# Antibody mutations against argininosuccinate lyase 2

The target is argininosuccinate lyase 2 (argH2) from Mesorhizobium japonicum.

Target sequence: ATELQRHSIPIPETWLATSIRDVENILAHGTLPVVVKPVSGSGSSGVRLCDSAAAAIAGFNSAKSVLQDQVDLPSPDILIQQYVEGKEYSAEIIAYDGKLHCLGILAKHKGPPPCFVEVGHDFPAPLLEPSLQELASFASGAVSALGLEFGPAHVEFVITESGPVIIEVNPRLAGGMIPVMLSHALGTSILDMVIRLYA

Starting antibody Fv, numbered sequentially along each chain: VH: QITLKESGPTLVKPTQTLTLTCTVSGFSLGSWGMHWIRQPPGKALEWLGVIESGGSTYYNAAFMSRLTITKDNSKNQVVLTMNNMDPVDTATYYCARRKWLVGYFDYWGQGTLVTVSS VL: DIQMTQSPSSLSASVGDRVTITCKASQDIRNYVAWYQQKPGKAPKLLIYDASRLETGVPDRFSGSGYGTDFTFTISSLQPEDIATYFCQQYGNLPFTFGQGTKLEIK

The predicted pose of the binder on its target:
Amino acid sequence: ATELQRHSIPIPETWLATSIRDVENILAHGTLPVVVKPVSGSGSSGVRLCDSAAAAIAGFNSAKSVLQDQVDLPSPDILIQQYVEGKEYSAEIIAYDGKLHCLGILAKHKGPPPCFVEVGHDFPAPLLEPSLQELASFASGAVSALGLEFGPAHVEFVITESGPVIIEVNPRLAGGMIPVMLSHALGTSILDMVIRLYA
Amino acid sequence: QITLKESGPTLVKPTQTLTLTCTVSGFSLGSWGMHWIRQPPGKALEWLGVIESGGSTYYNAAFMSRLTITKDNSKNQVVLTMNNMDPVDTATYYCARRKWLVGYFDYWGQGTLVTVSS
Amino acid sequence: DIQMTQSPSSLSASVGDRVTITCKASQDIRNYVAWYQQKPGKAPKLLIYDASRLETGVPDRFSGSGYGTDFTFTISSLQPEDIATYFCQQYGNLPFTFGQGTKLEIK
């Protein structure tokens, strides 16, 4: 997050909360609306849009419940993140030999607020080639700014009326069916490509 | 407030290299690509190329052999370099910002007229 | 490259008249068309995007229509301040291309 800000790449303001008091302290500075979500989890599990302190506290408790189902977490942390409204996309990037390769841009589909349950992905995103080039360049710039020199990166971002915002950069393959969808669409095994990088 | 301003020489001799700078404010070049577009006097606008937010460049094939677009995000500057100028390259040169996910330009610089003559 | 053929190349009309300008794309570009107004010595100003949507702050006497290859731009009641050159742009694919323009004058 800090490194992205040094390169003038927009990110939403994000805090960690371990207690309801943390939630109250974060919200005391007028940061609503916020998204409350577990530090780790799959899909949109435990993710909640909150437009009040009461909603944020309820979201905290809900997200904490999701983390407590993971038996190996001794003290679950909850993320509180500035809400960013816009069209959401992801990019699958491979970094190798000082170069970044964008394998594809996916449009994400989410259920209605406040929970935003992930309901699907489209590959390729239903966009014209110049827009796909624009998105790929933005995502690659974020990975480059973080200094990721080798391996896969999964980038999540939102396009707002004020421009693009990075939500996450994960140095791993995307979850779910995305690697399978990309492998089928590209005619080659994405997993084989990643294994070859580490061999 | 978003602004774009082109600067550079207004007269260039045939065969010389043109260098124009677009200085921007009110937004980040790490988040927005920058396009160069020119307009010969009395003629249609011609899209020259783009440098995207992550540094990728795309050039109009008609100009790509002599065109380079570079940038410095920390200086808020995008630079157009065009080699081997000819009198037919006389035009007003604009930098412009493309609205995300679409292909139209919502912000333009004021333009700078570049005359190519002996 | 996608060619945008605009007609007419010039037009004279009286204040209050309805003005119509057309652009034809050399291939299907769906609704990926913008219309611009350019006054002498000035940068272009966006009026219409996605073939028919009005940009913020643009008077509603301006409108656009079309899909595929044939596009129309209309000024419903010409005003003196509408003297300018108008042109279309396609943004369906690179390179982005522009119509030759229509110079609009008042009789």

Every structure here is predicted, and every verdict on binding is computed from those structures rather than measured.

## Heavy-chain Ser31 to His

Q: With the starting design as the reference, what does heavy-chain Ser31 to His do in CDR-H1?

A: Predicted binding is far weaker. The serine rests against target Pro10 and Pro164, whereas the histidine variant cannot be placed reliably on the target. The ring may be too bulky here, and serine stays.

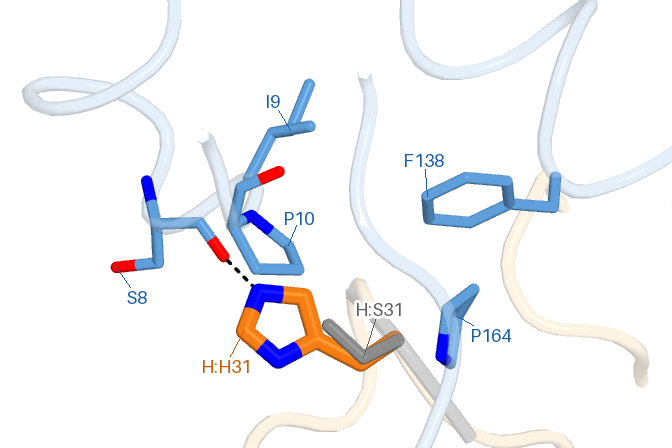
Heavy-chain Ser31 to His, with the old side chain gray, the new one orange, and target residues including Pro10 and Pro164 blue. Here and below, any dashes link polar atoms that lie close in one sampled model; the description keeps to bonds found in a majority of the models.

## Heavy-chain Glu52 to Tyr

Q: What about heavy-chain Glu52 to Tyr, in CDR-H2?

A: Predicted binding is essentially unchanged, so the reference stands. The glutamate sits near another negative charge, target Glu134. Tyrosine removes that pairing and hydrogen-bonds to target Gln133. However, heavy-chain Gly54 loses its backbone-to-backbone bond with target Ser137, and heavy-chain Tyr58 leaves Gln133, so gains and losses may cancel.

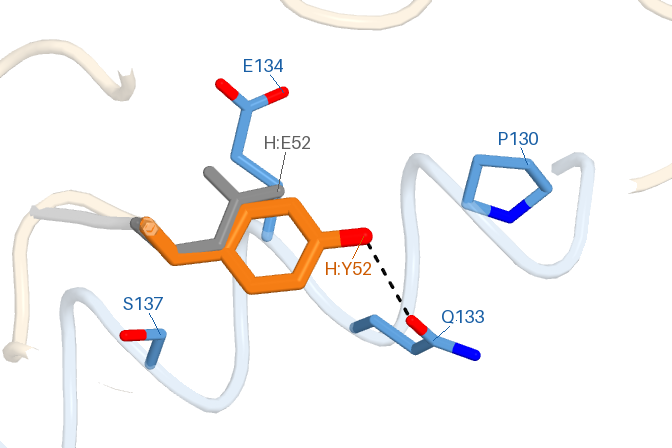
Heavy-chain Glu52 to Tyr beside target Gln133, Glu134 and Ser137.

## Heavy-chain Glu52 to Phe

Q: How does heavy-chain Glu52 to Phe compare with the reference?

A: It leaves predicted binding about the same and is not kept. The ring lies against target Gln133, Glu134 and Ser137, but the same heavy-chain Gly54 and Tyr58 contacts disappear. Removing the charge is apparently not enough.

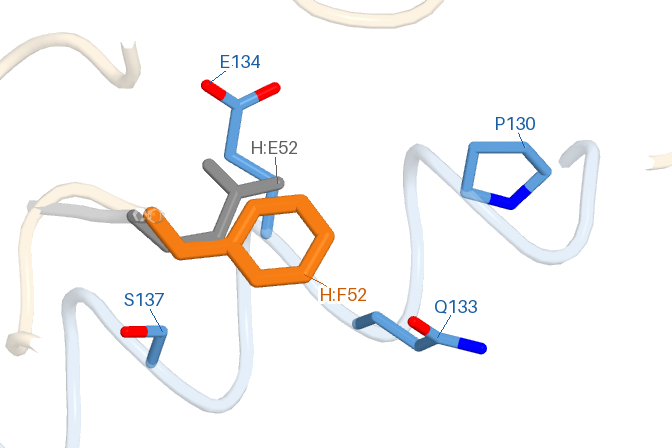
Heavy-chain Glu52 to Phe beside target Gln133, Glu134 and Ser137.

## Heavy-chain Glu52 to Trp

Q: And heavy-chain Glu52 to Trp?

A: This mutation is predicted to improve binding, and the variant becomes the reference. Like tyrosine, tryptophan covers target Gln133, Glu134 and Ser137 and hydrogen-bonds to Gln133. It also reaches target Pro130 and preserves the heavy-chain Gly54 and Tyr58 contacts, which may explain its advantage. Heavy-chain Ser56 gains a hydrogen bond to Ser137 with every ring tried, so that bond cannot distinguish them.

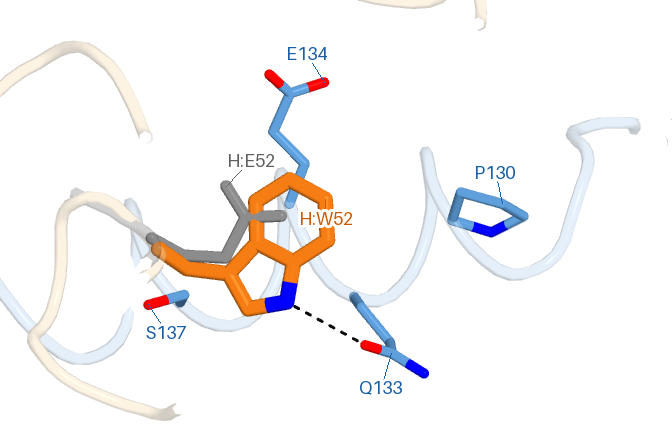
Heavy-chain Glu52 to Trp beside target Pro130, Gln133, Glu134 and Ser137.

## Light-chain Gly92 to Trp

Q: What follows from light-chain Gly92 to Trp, in CDR-L3?

A: Predicted binding holds level, and glycine stays. Glycine only grazes target Leu128, while tryptophan settles against it, and heavy-chain Lys99 gains a salt bridge to target Glu161. The contacts do not explain why these additions bring no benefit.

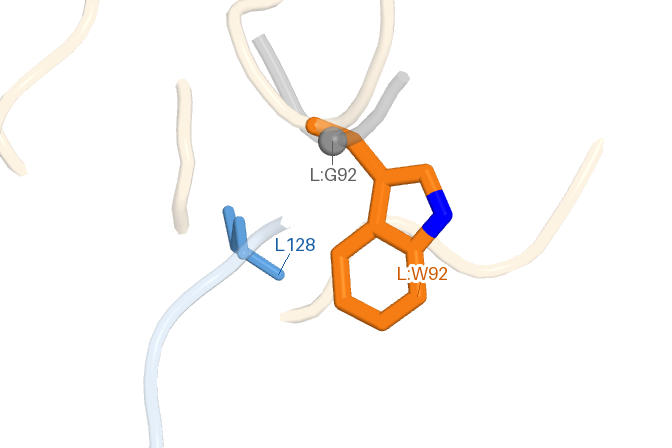
Light-chain Gly92 to Trp next to target Leu128.

## Heavy-chain Ser53 to Asn

Q: How does heavy-chain Ser53 to Asn fare in CDR-H2?

A: It is predicted to impair binding severely and is dropped. Serine makes only glancing contact with target Glu134, Ser137 and Phe138, yet asparagine leaves no dependable model of the complex. A position with little contact may still have little room.

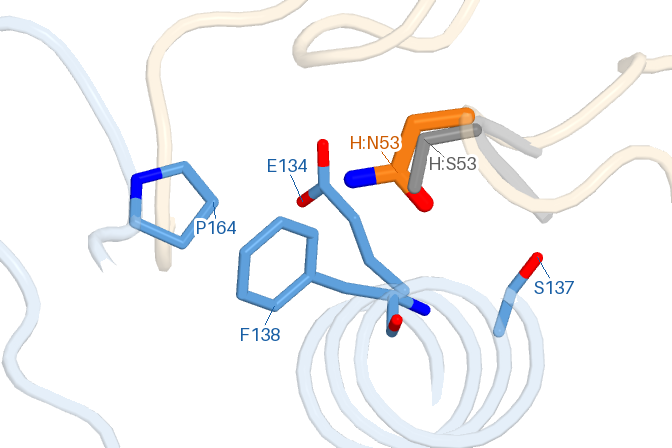
Heavy-chain Ser53 to Asn near target Glu134, Ser137 and Phe138.

## Light-chain Gly92 to Phe

Q: What does light-chain Gly92 to Phe do?

A: Predicted binding is stronger, and the mutation joins heavy-chain Trp52 in the reference. Phenylalanine turns glycine's faint contact with target Leu128 into hydrophobic packing, although heavy-chain Arg98 stops leaning on target Pro130. Tryptophan also reaches Leu128, so contact alone is not the explanation; perhaps the smaller ring fits more comfortably.

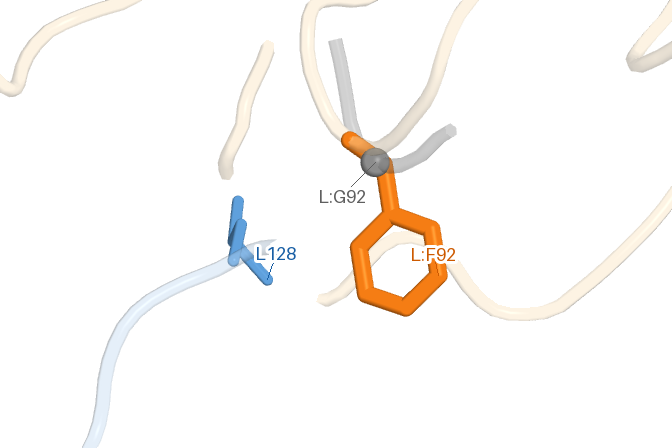
Light-chain Gly92 to Phe next to target Leu128.

## Heavy-chain Arg98 to Gln and light-chain Asn93 to Lys

Q: What happens when heavy-chain Arg98 to Gln, in CDR-H3, accompanies light-chain Asn93 to Lys, in CDR-L3?

A: Predicted binding is greatly reduced, and neither is kept. Arg98 forms a salt bridge with target Glu134 and a hydrogen bond with target Ser131, while Asn93 just brushes target Glu129 and Pro130. The variant has no trustworthy placement. Losing the bridge is a plausible cause, but the lysine may contribute.

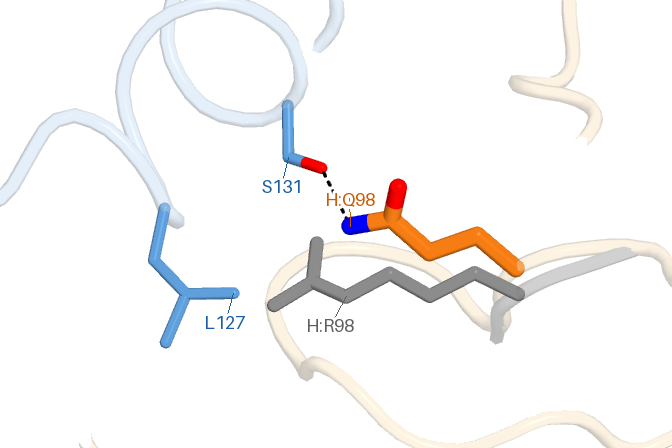
Heavy-chain Arg98 to Gln with target Leu127 and Ser131, the old binder overlaid on the new pose.

## Heavy-chain Arg98 to Met and light-chain Leu94 to Ile

Q: What of heavy-chain Arg98 to Met together with light-chain Leu94 to Ile, in CDR-L3?

A: Predicted binding is much weaker, so the reference holds. Methionine cannot replace arginine's charge beside target Glu134, and isoleucine reshapes a side chain resting on target Pro130. The resulting complex is too uncertain to read, and either mutation could be responsible.

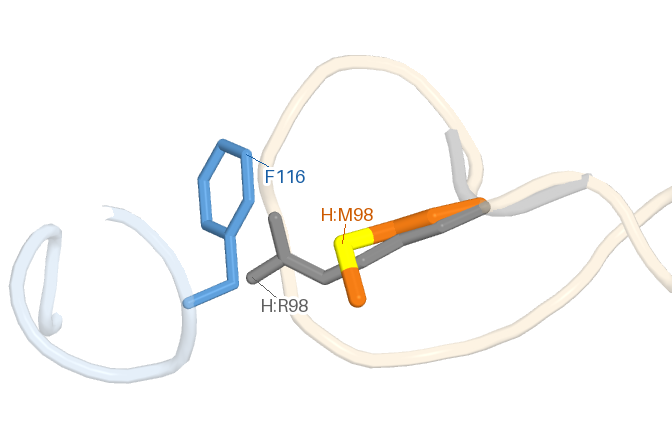
Heavy-chain Arg98 to Met with target Phe116, the old binder overlaid on the new pose.

## Heavy-chain Ser31 to Val and Arg98 to Leu

Q: Where does a trial of heavy-chain Ser31 to Val and Arg98 to Leu lead?

A: The pair is predicted to impair binding and is set aside. Valine keeps serine's contact with target Pro164 and adds target Pro10 and Phe138. Leucine finds no lasting partner, giving up arginine's bonds to target Ser131 and Glu134. That loss probably outweighs the added packing, though the trial does not separate the mutations.

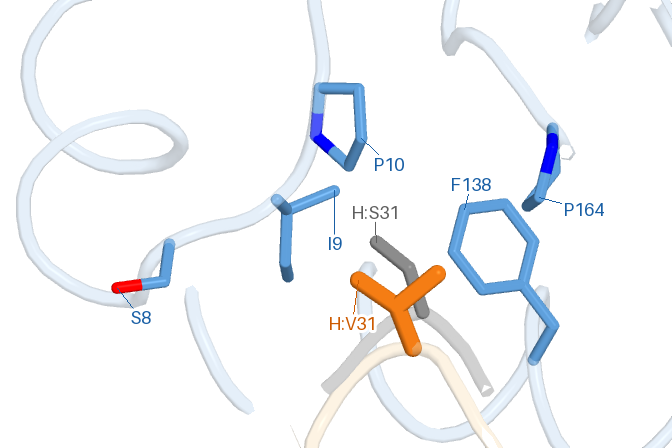
Heavy-chain Ser31 to Val among target Pro10, Phe138 and Pro164.

## Heavy-chain Arg98 to Lys and light-chain Phe96 to Tyr

Q: What results from heavy-chain Arg98 to Lys with light-chain Phe96 to Tyr, in CDR-L3?

A: Predicted binding is slightly improved, and both enter the reference. Lysine keeps the salt bridge to target Glu134 without the hydrogen bond to target Ser131, while tyrosine meets target Pro130 as phenylalanine does. Heavy-chain Gly54 loses its bond to the backbone of target Ser137. These contacts do not explain the small gain, and neither mutation can claim it alone. Still, the variants at position 98 suggest that positive charge matters there.

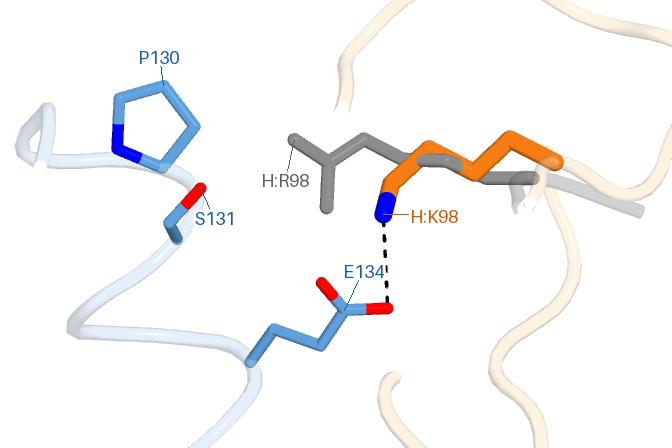
Heavy-chain Arg98 to Lys with target Pro130, Ser131 and Glu134.

## Heavy-chain Ser28 to Lys and Gly54 to His

Q: How do heavy-chain Ser28 to Lys, in CDR-H1, and Gly54 to His, in CDR-H2, fare together?

A: Predicted binding is reduced, and neither carries forward. Lysine touches target Ser8 but lacks serine's hydrogen bond to its backbone. Histidine retains glycine's hydrogen bond to target Ser137 and adds packing against target Ser137, Ser140 and Gly141. The cost could lie in the missing bond or in losing glycine's backbone freedom.

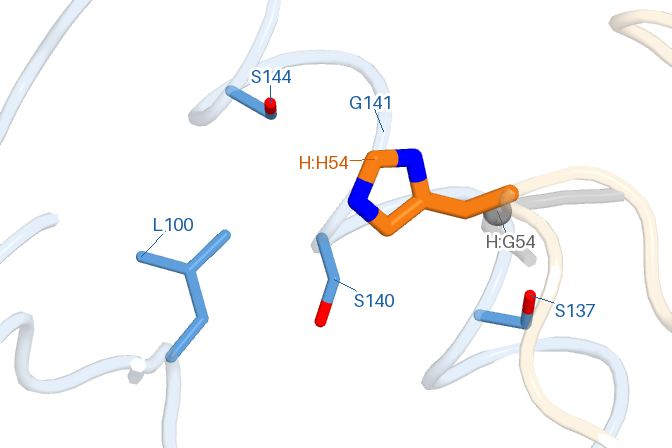
Heavy-chain Gly54 to His near target Ser137, Ser140 and Gly141.

## Heavy-chain Trp100 to Phe

Q: What is the effect of heavy-chain Trp100 to Phe, in CDR-H3?

A: Predicted binding is about the same, and tryptophan stays. Both rings nestle against target Glu134, Leu135, Phe138, Ile159 and Pro164, suggesting that either can cover this largely hydrophobic patch.

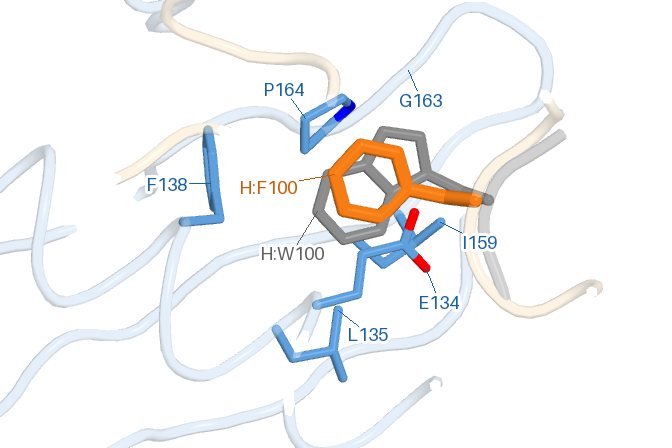
Heavy-chain Trp100 to Phe among target Leu135, Phe138, Ile159 and Pro164.

## Heavy-chain Trp100 to Tyr and Leu101 to Gln

Q: What happens with heavy-chain Trp100 to Tyr and Leu101 to Gln, neighbours in CDR-H3?

A: Predicted binding falls sharply, and the reference is retained. Beside Trp100, Leu101 presses against target Tyr89, Leu135 and Ile159, while its backbone hydrogen-bonds to target Ser131 and Glu134. With both replaced, no convincing bound arrangement emerges. Burying polar groups in this patch is probably costly, though each mutation's share is unknown.

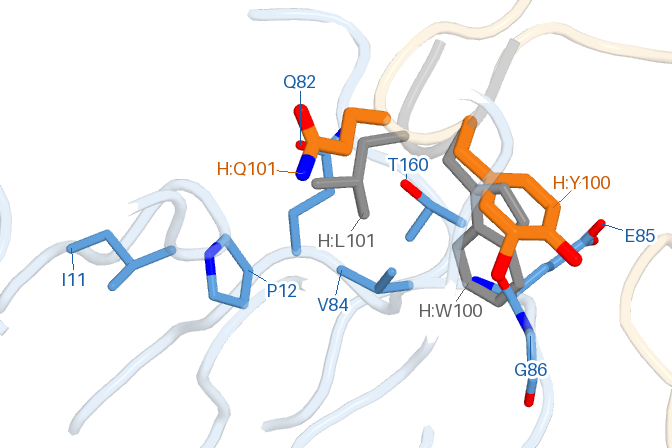
Heavy-chain Trp100 to Tyr and Leu101 to Gln with target Ile11, Val84 and Glu85, the old binder overlaid on the new pose.

## The resulting design

The best design overall combines heavy-chain Glu52 to Trp and Arg98 to Lys with light-chain Gly92 to Phe and Phe96 to Tyr. Its predicted binding is far stronger than the starting design's, with moderate confidence in the modelled interface.

Final sequence: VH: QITLKESGPTLVKPTQTLTLTCTVSGFSLGSWGMHWIRQPPGKALEWLGVIWSGGSTYYNAAFMSRLTITKDNSKNQVVLTMNNMDPVDTATYYCARKKWLVGYFDYWGQGTLVTVSS VL: DIQMTQSPSSLSASVGDRVTITCKASQDIRNYVAWYQQKPGKAPKLLIYDASRLETGVPDRFSGSGYGTDFTFTISSLQPEDIATYFCQQYFNLPYTFGQGTKLEIK

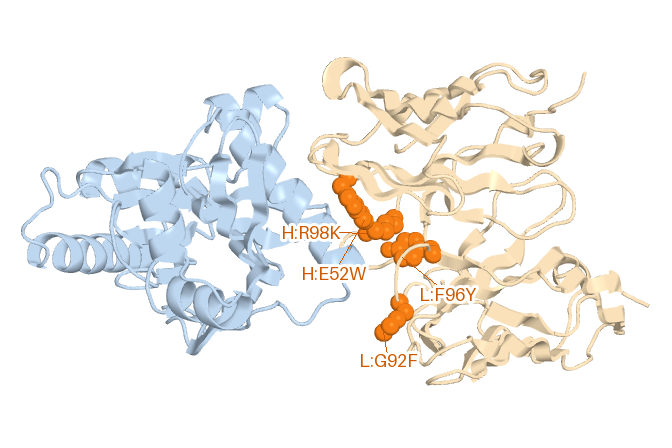
The final complex, with the target pale blue, the binder pale orange and side chains that differ from the start as orange spheres.

## What this target wants from a binder

The predictions favor a hydrophobic centre: Trp or Phe at heavy-chain 100 and Leu at 101, covering target Leu135, Phe138 and Ile159. Alongside, they favor Lys or Arg at heavy-chain 98 opposite target Glu134, and Trp at heavy-chain 52 across target Gln133, Glu134 and Ser137. They also favor light-chain Phe92 on target Leu128, with light-chain Leu94 and an aromatic residue at 96 on target Pro130.

They argue against heavy-chain His31 and Asn53 in place of serine. Less certainly, because these mutations come in pairs, they disfavor a neutral heavy-chain residue 98, more polar side chains at heavy-chain 100 and 101, and heavy-chain Lys28 combined with His54.